Student: What surface does the binder cover on this target, a DUF5017 domain-containing protein from Chitinophaga? The binder is a helical minibinder of 64 residues.

Target: MKTVLIILSILTMTVSCKKEPKLDTPDFNLTASSVTFEAGKEGQFDFEGTAGIISFYSGETGFEYAPPGTAGSVNKSVTVKGYSDARPTKFTYTYAAKGTYKAFFVAKNVNIYAGKEVVRAITVTVTD

Starting binder: DLRERLEAAIRYLEERAENDPEKRRLAESFRSMLEALDEGDPEERRRISRILEGFVERVRREQQ

Here is the predicted structure of the unmutated complex.
């Protein structure tokens, strides 16, 4: 298979390492369990801690969080941070329509053996 | 190129994920890295490259 050949080609550049790195569960939390925003205006979420990757699912149609293995459809997320050393303390987002949304932040740490994640839910009430 | 390397690693894991929840979870994690990838960020590219290099070495050991 071409996939195996590509991976084997990459192997020629590596040095053997016997130590398996530990992977911590992300220390990532929201500062509130609910927020109220005005439709069409920028709202802000505040965090403590960080993770390797942080993604946001607004809870709007097409942007709903579905835990792995529970849905076959692709749901869209918004990247809060990619796999960098950045430590954002806030994230801003604008909801267009009034309503109540169940939003989620998904924070993940990844190494060569595993991924670990935490999922933080927040209720967003959007008013006119 | 980095995107292609991530995609190859994901396919490798998914092809072997039947009855292997560890490989399935790692594939999902690599997919999250791919979805969040900012190719203009040299620090992110370097970190992801290191993970991919380590993953390839792990695969080599597993084939022994």
């Amino acid at each position: 298979m071409k996939t195996v050949l590509i991976i084997l080609s990459i192997l020629t550049m590596t040095v053997s390492c016997k130590k398996e790195p530990k992977l911590d569960t992300p220390d990532f939390n929201l500062t509130a369990s609910s927020v109220t925003f005005e439709a069409g205006k920028e709202g802000q979420f505040d965090f403590e801690g960080t993770a390797g990757i942080i993604s946001f699912y607004s809870g709007e149609t097409g942007f709903e969080y579905a835990p792995p293995g529970t849905a076959g459809s692709v749901n869209k997320s918004v990247t809060v941070k990619g796999y960098s050393d950045a430590r954002p303390t806030k994230f801003t987002y604008t909801y267009a329509a009034k309503g109540t949304y169940k939003a989620f932040f998904v924070a993940k740490n990844v190494n060569i053996y595993a991924g670990k994640e935490v999922v933080r839910a927040i209720t967003v009430t959007v008013t006119d | 190129d980095l995107r292609e390397r991530l995609e190859a690693a994901i396919r490798y894991l998914e092809e072997r994920a039947e009855n292997d929840p560890e490989k399935r979870r790692l594939a999902e994690s690599f997919r999250s890295m791919l979805e969040a990838l900012d190719e203009g960020d040299p620090e992110e590219r370097r970190r992801i490259s290191r993970i991919l290099e380590g993953f390839v070495e792990r695969v080599r050991r597993e084939q022994q």

Tutor: Its second and third helices cover target strand residues including I53, K108 and V110, and the loops around Y83 and Y113. Every structure and binding outcome here is computed, not measured. Each variant is built on the best design so far, the template.

Student: Take N19D with E44R. Binder N19, in a loop, makes no lasting contact; E44, in helix 3, rests against target G82 and Y83 and hydrogen-bonds to the Y83 backbone. Is binding poorer, as my colleague thinks?

Tutor: Yes, it is predicted to be much poorer, with no reliable binding pose. Losing E44's contacts may be responsible, but the mutations are not separated.

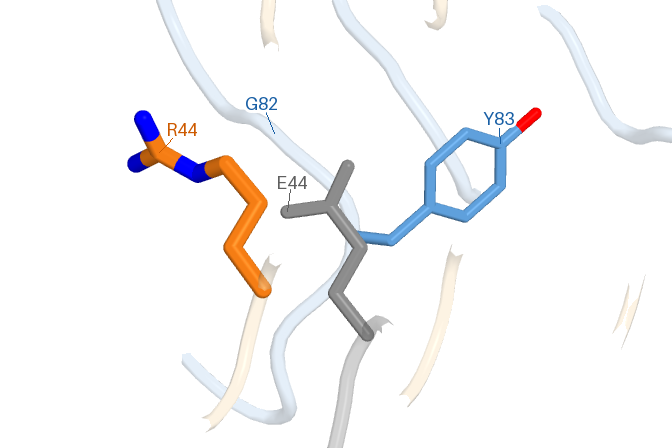
E44R beside target G82 and Y83, with the old side chain gray, the new one orange and target residues blue. Each close-up shows one of several predicted models, with close polar atoms joined by dashes; the discussion ignores those that don't recur across predictions.

Student: Binder S32, in helix 2, touches and hydrogen-bonds to target K108. Would S32D hurt the grip?

Tutor: Yes, predicted binding weakens, and the placement becomes uncertain. Aspartate could pair with lysine, so the contacts leave this unexplained.

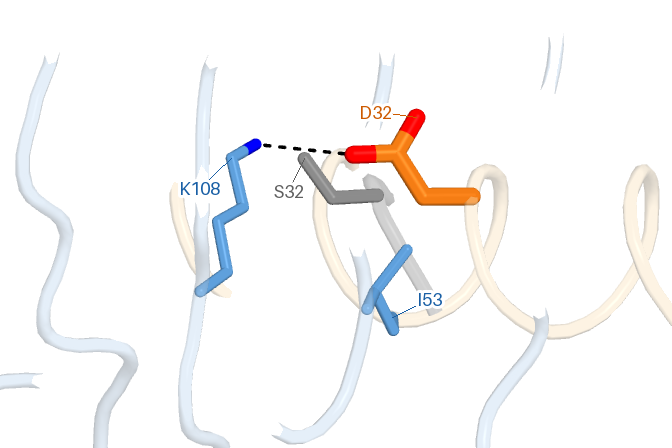
S32D near target I53 and K108.

Student: Binder E22 grazes target Y113. R47 lies against target Y83 and S84, hydrogen-bonds to their backbones and forms a salt bridge with D85, but sits near positive K81. With only E22G and R47Q, would binding stay the same?

Tutor: No, it is predicted to increase, and this becomes the template. G22 has no steady contact, Q47 touches Y83 and hydrogen-bonds to D85, and binder E43 stops packing against D85. Less repulsion from K81 may help, though either mutation could be responsible.

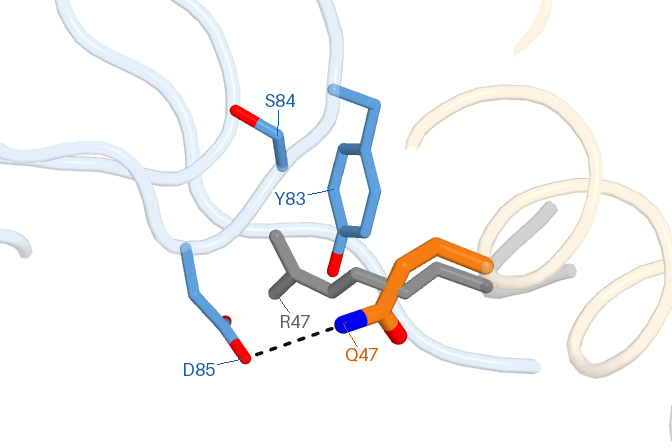
R47Q with target Y83, S84 and D85.

Student: S32D with E44T changes the binder residues touching target K108 and G82/Y83, respectively. Is my colleague right to expect weaker binding?

Tutor: Yes, far weaker in the prediction, without a dependable pose. Threonine may be too short to replace glutamate, but its share is unclear.

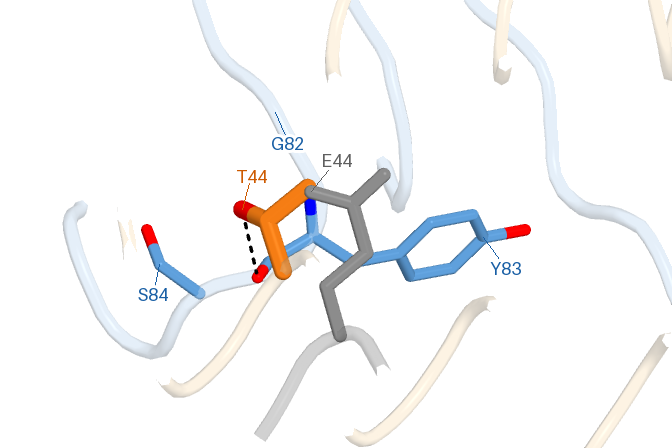
E44T beside target G82, Y83 and S84.

Student: Binder R25, in helix 2, only brushes target G115. Would R25V loosen the hold?

Tutor: No, predicted binding improves greatly, making this the template. The binder shifts, and V25 nestles against target K108, G115, K116 and E117. Binder G22 gains a backbone-to-backbone hydrogen bond with G115, and R24 reaches target P68. Binder L26 trades target Y113 for V110, where S29 and F30 lose their packing. Compact, uncharged valine probably lets the helix settle against the strands beside two lysines.

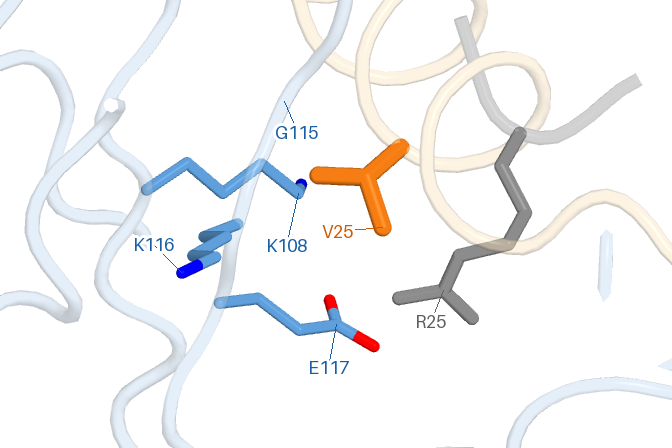
R25V among target K108, G115, K116 and E117.

Student: Binder R24 now touches target P68 and pairs with E117. Would R24W alone leave binding unchanged?

Tutor: Yes, computed binding is about the same, and the template stays. Tryptophan merely skims P68 and loses the salt bridge, suggesting that this pairing is dispensable.

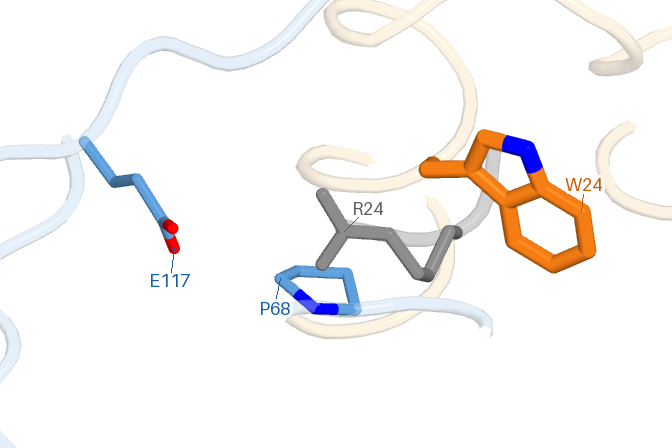
R24W near target P68 and E117.

Student: R24Q with V25K replaces that arginine and the valine lying on the target strands. My colleague expects poorer binding. Do you?

Tutor: Yes, the predicted loss is large. The binder moves, and neither new residue holds a contact. Binder G22 loses its hydrogen bond, L26 leaves target V110, and M33 leaves target Y83. Since position 24 tolerates tryptophan, I suspect the long, positive K25 near the target's lysines.

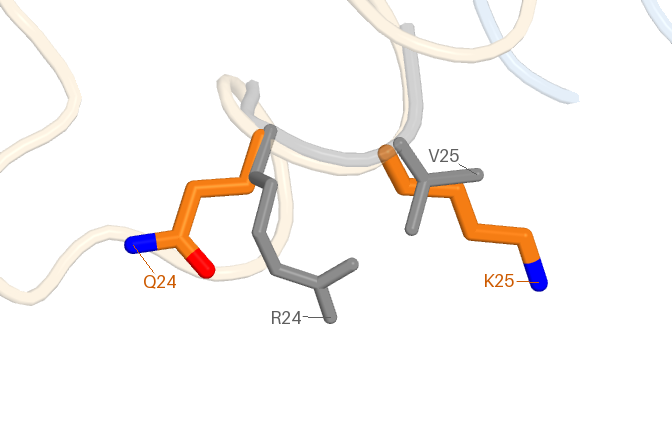
V25K and R24Q, with the old binder laid onto the new pose and no target residue close enough to draw.

Student: Binder E62, late in helix 3, grazes target Y113. Would E62I hurt?

Tutor: Yes, modelled binding falls sharply, and no convincing pose emerges. So faint a contact does not explain that.

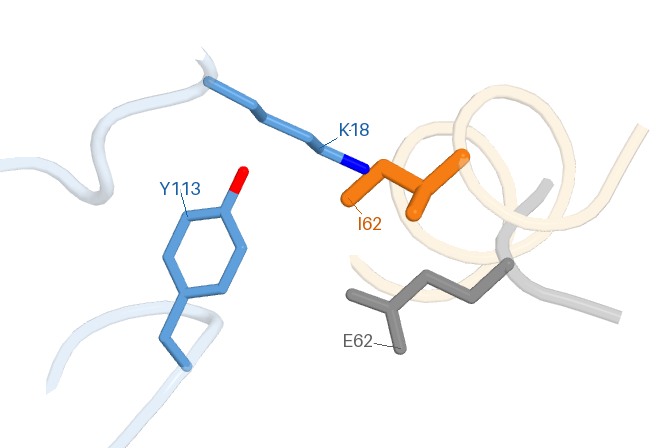
E62I laid onto the template's pose, with target K18 and Y113.

Student: Binder V25 sits against target K108 and G115 through E117, and L26 against V110 and A114. Would binding hold steady with V25Y and L26I?

Tutor: No, it is predicted to drop steeply, leaving the placement unresolved. Tyrosine may be too bulky, or isoleucine's branch near the backbone may fit badly.

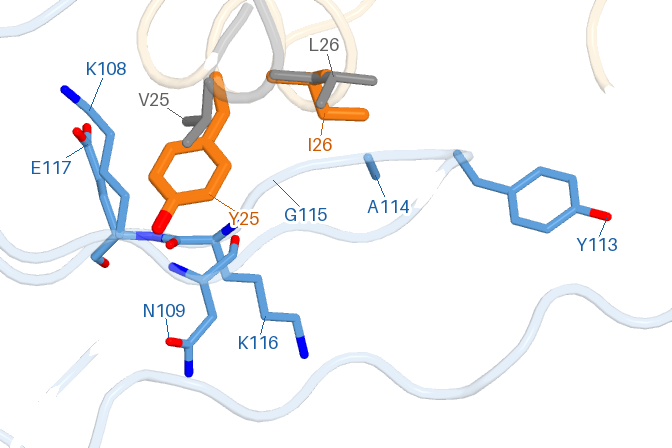
V25Y and L26I laid onto the template's pose, near target K108, A114, G115 and E117.

Student: What about L26T alone, at that same V110 and A114 contact? My colleague suspects a loss.

Tutor: The prediction agrees, and the loss is large. There is no trustworthy pose. Shorter, polar threonine probably covers this nonpolar patch less well, and it also suits helices less.

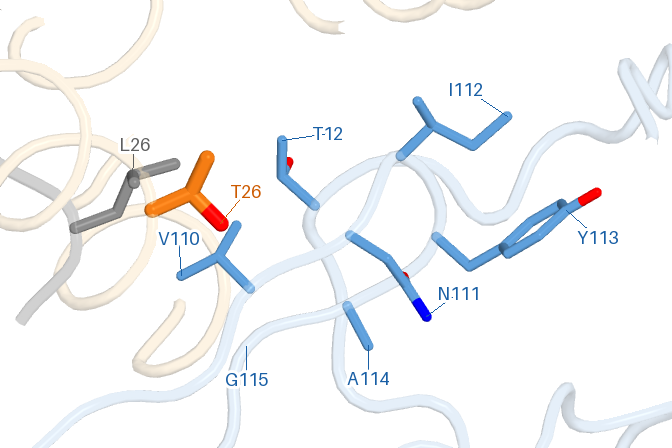
L26T with target residues including V110, Y113 and A114.

Student: Binder Q47 touches target Y83 and hydrogen-bonds to D85. Would Q47E weaken the grip?

Tutor: Yes, severely in the prediction, and the binder finds no clear position. Glutamate has nearly the same shape, so repulsion from negative D85 is a plausible cause.

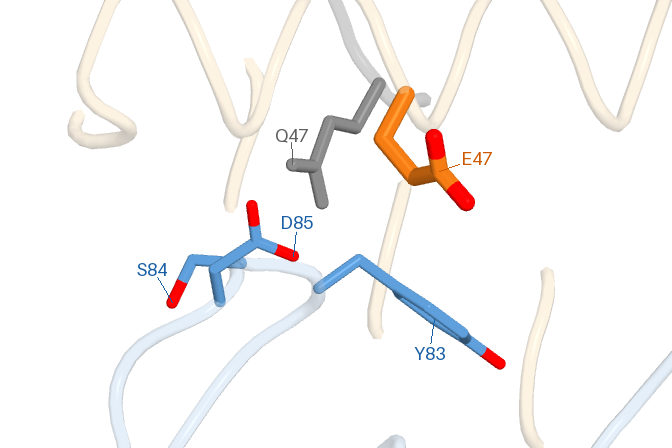
Q47E beside target Y83, S84 and D85.

Student: Binder S29 lightly touches target I53, K108 and V110, while G54 brushes I112. If S29Y and G54W were the only differences, would binding be unchanged?

Tutor: No, expected binding decreases greatly, with no reliable arrangement. Either large ring could crowd a place where the helices pass close to the target.

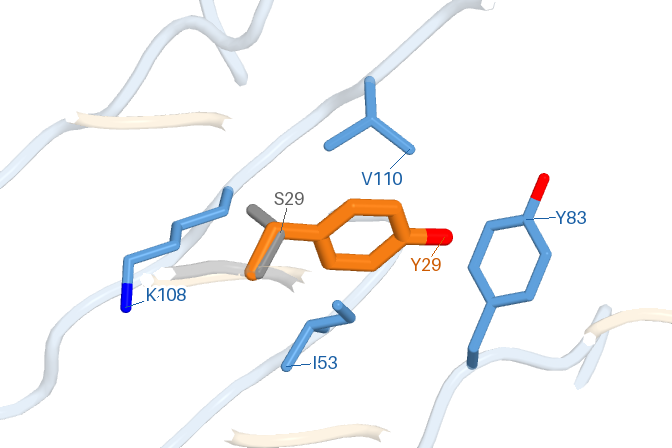
S29Y laid onto the template's pose, with target I53, Y83, K108 and V110.

Student: In binder helix 3, I48 and I51 both lean on target Y83, and I51 also on V110 and N111. Does I48V with I51L bind more poorly, as my colleague thinks?

Tutor: Yes, much more poorly by prediction. Both still touch Y83, but L51 swaps V110 for I112. Binder E44 loses its packing against Y83, while L26 gains target Y113. Exact shape seems to matter beyond being hydrophobic, though neither mutation is isolated.

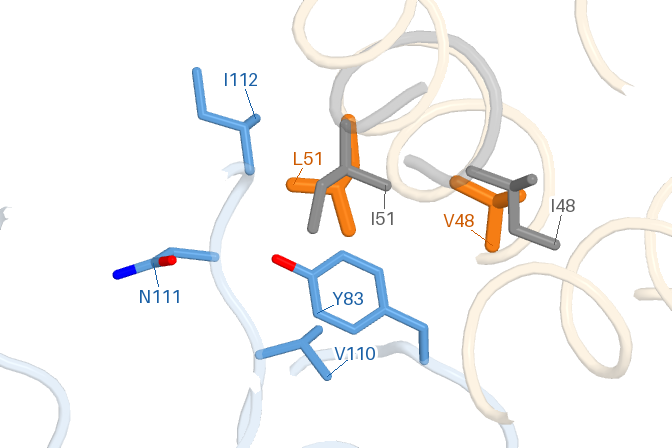
I48V and I51L with target Y83, V110, N111 and I112.

Student: Binder E44 holds target G82 and Y83, and F55 just reaches I112. Would E44F with F55Q hurt?

Tutor: Yes, computed binding is far weaker and the pose uncertain. Phenylalanine's side chain cannot make E44's hydrogen bond, which may contribute, as may losing the ring at 55.

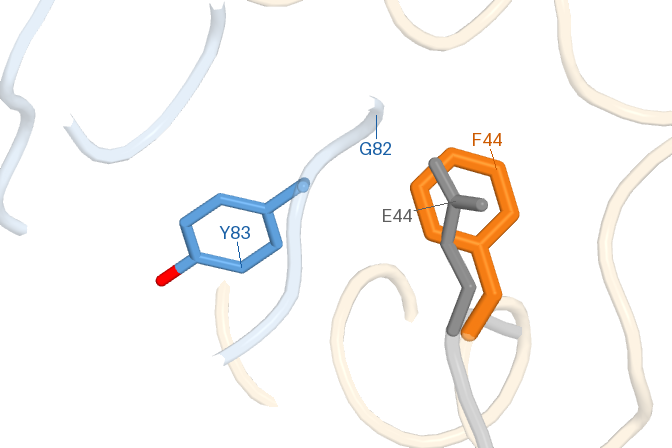
E44F laid onto the template's pose, beside target G82 and Y83.

Student: Binder S29 still skims target I53, K108 and V110, and S32 now only skims I53, S55 and K108. With S29A and S32D, would binding remain the same?

Tutor: No, it is predicted to increase, giving a new template. A29 keeps the same light contacts, while D32 lies against I53 and forms a salt bridge with K108. Binder Q47 loses its hydrogen bond to D85. Since S32D alone sets the starting design back, its effect probably depends on context: the shifted pose, helix-favoring alanine, or both. S29A could also supply the gain itself.

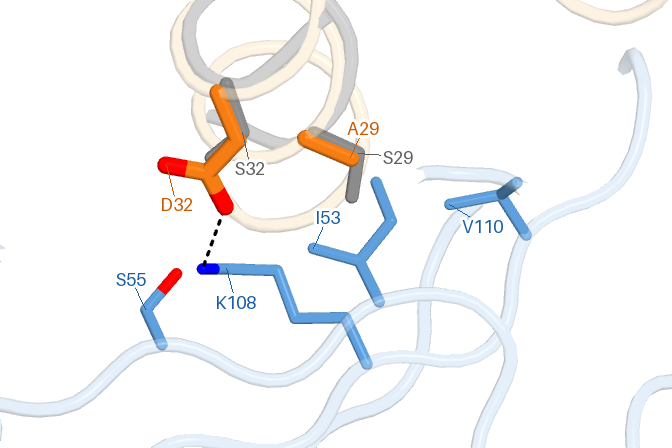
S29A and S32D near target I53, S55, K108 and V110.

Student: Binder F55 and E62 graze target I112 and Y113, respectively. Is my colleague right that F55V with E62W binds less well?

Tutor: Yes, predicted binding is weaker. V55 settles against I112 and binder A36 reaches target T79, while W62 makes no lasting contact. These contacts do not account for the decline.

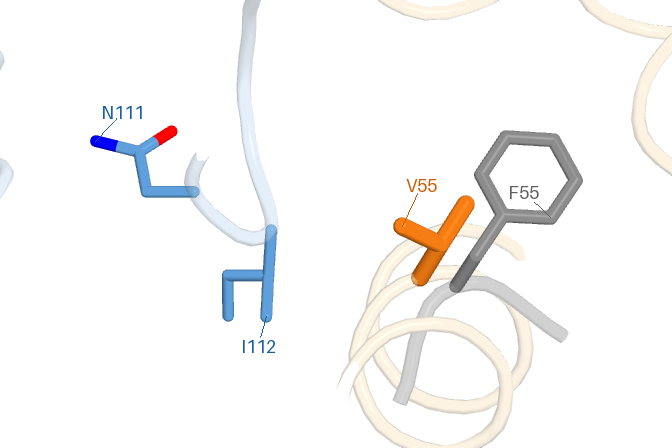
F55V beside target N111 and I112.

Student: Binder G22 shares a backbone hydrogen bond with target G115, and Q47 rests on Y83. Would G22N with Q47E harm the grip?

Tutor: Yes, the modelled grip is much weaker. N22 keeps the bond and adds target A114, and E47 still touches Y83. Binder E44 gains target S84 but loses its hydrogen bond to Y83. Negative charge near D85 is again a suspect, though G22N may contribute.

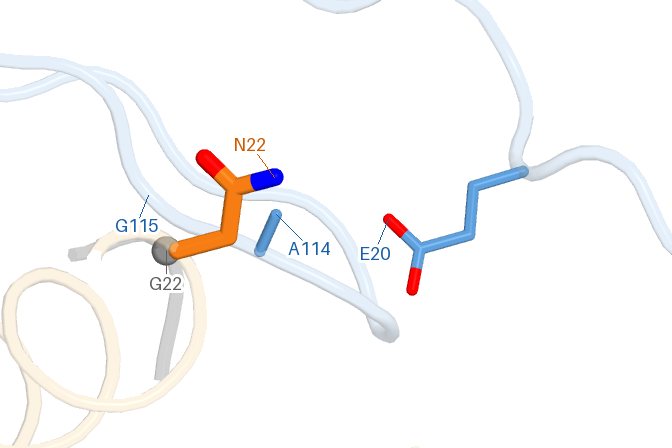
G22N with target E20, A114 and G115.

Student: Which design is best overall?

Tutor: The one carrying E22G, R25V, S29A, S32D and R47Q. It is predicted to bind far better than the start, with a confidently modelled interface.

Final binder: DLRERLEAAIRYLEERAENDPGKRVLAEAFRDMLEALDEGDPEERRQISRILEGFVERVRREQQ

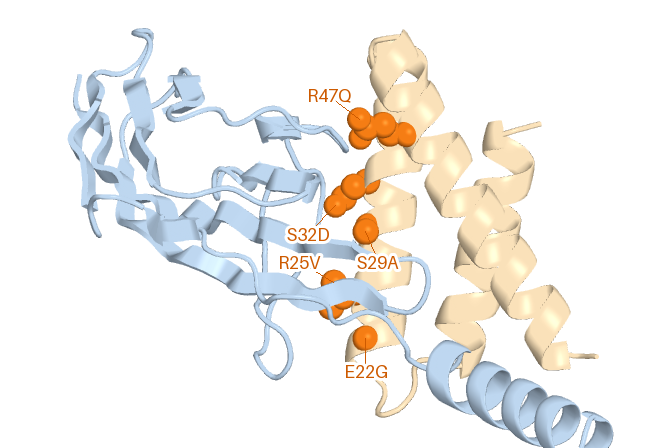
The final complex, with the target pale blue, the binder pale orange and side chains that differ from the start as orange spheres.

Student: So what does this target want from a binder?

Tutor: Along binder helix 2, the predictions favor a close fit to the strands: compact, nonpolar V25 against target K108 and G115 through E117, leucine at 26 on V110 and A114, and G22's backbone bonded to G115. They favor a small residue at 29 together with D32, which pairs with target K108. Nonpolar M33 spans target I53 and Y83, while position 24 appears more forgiving.

Along helix 3, they favor surrounding target Y83 with hydrogen-bonding E44, neutral Q47 and the isoleucines at 48 and 51, while binder R58 holds the I112 and Y113 loop. They disfavor threonine at 26, negative charge at 47 and, for unclear reasons, isoleucine at 62. Judging only from paired mutations, they also argue against long or bulky residues at 25, large rings at 29 and 54, and replacing E44.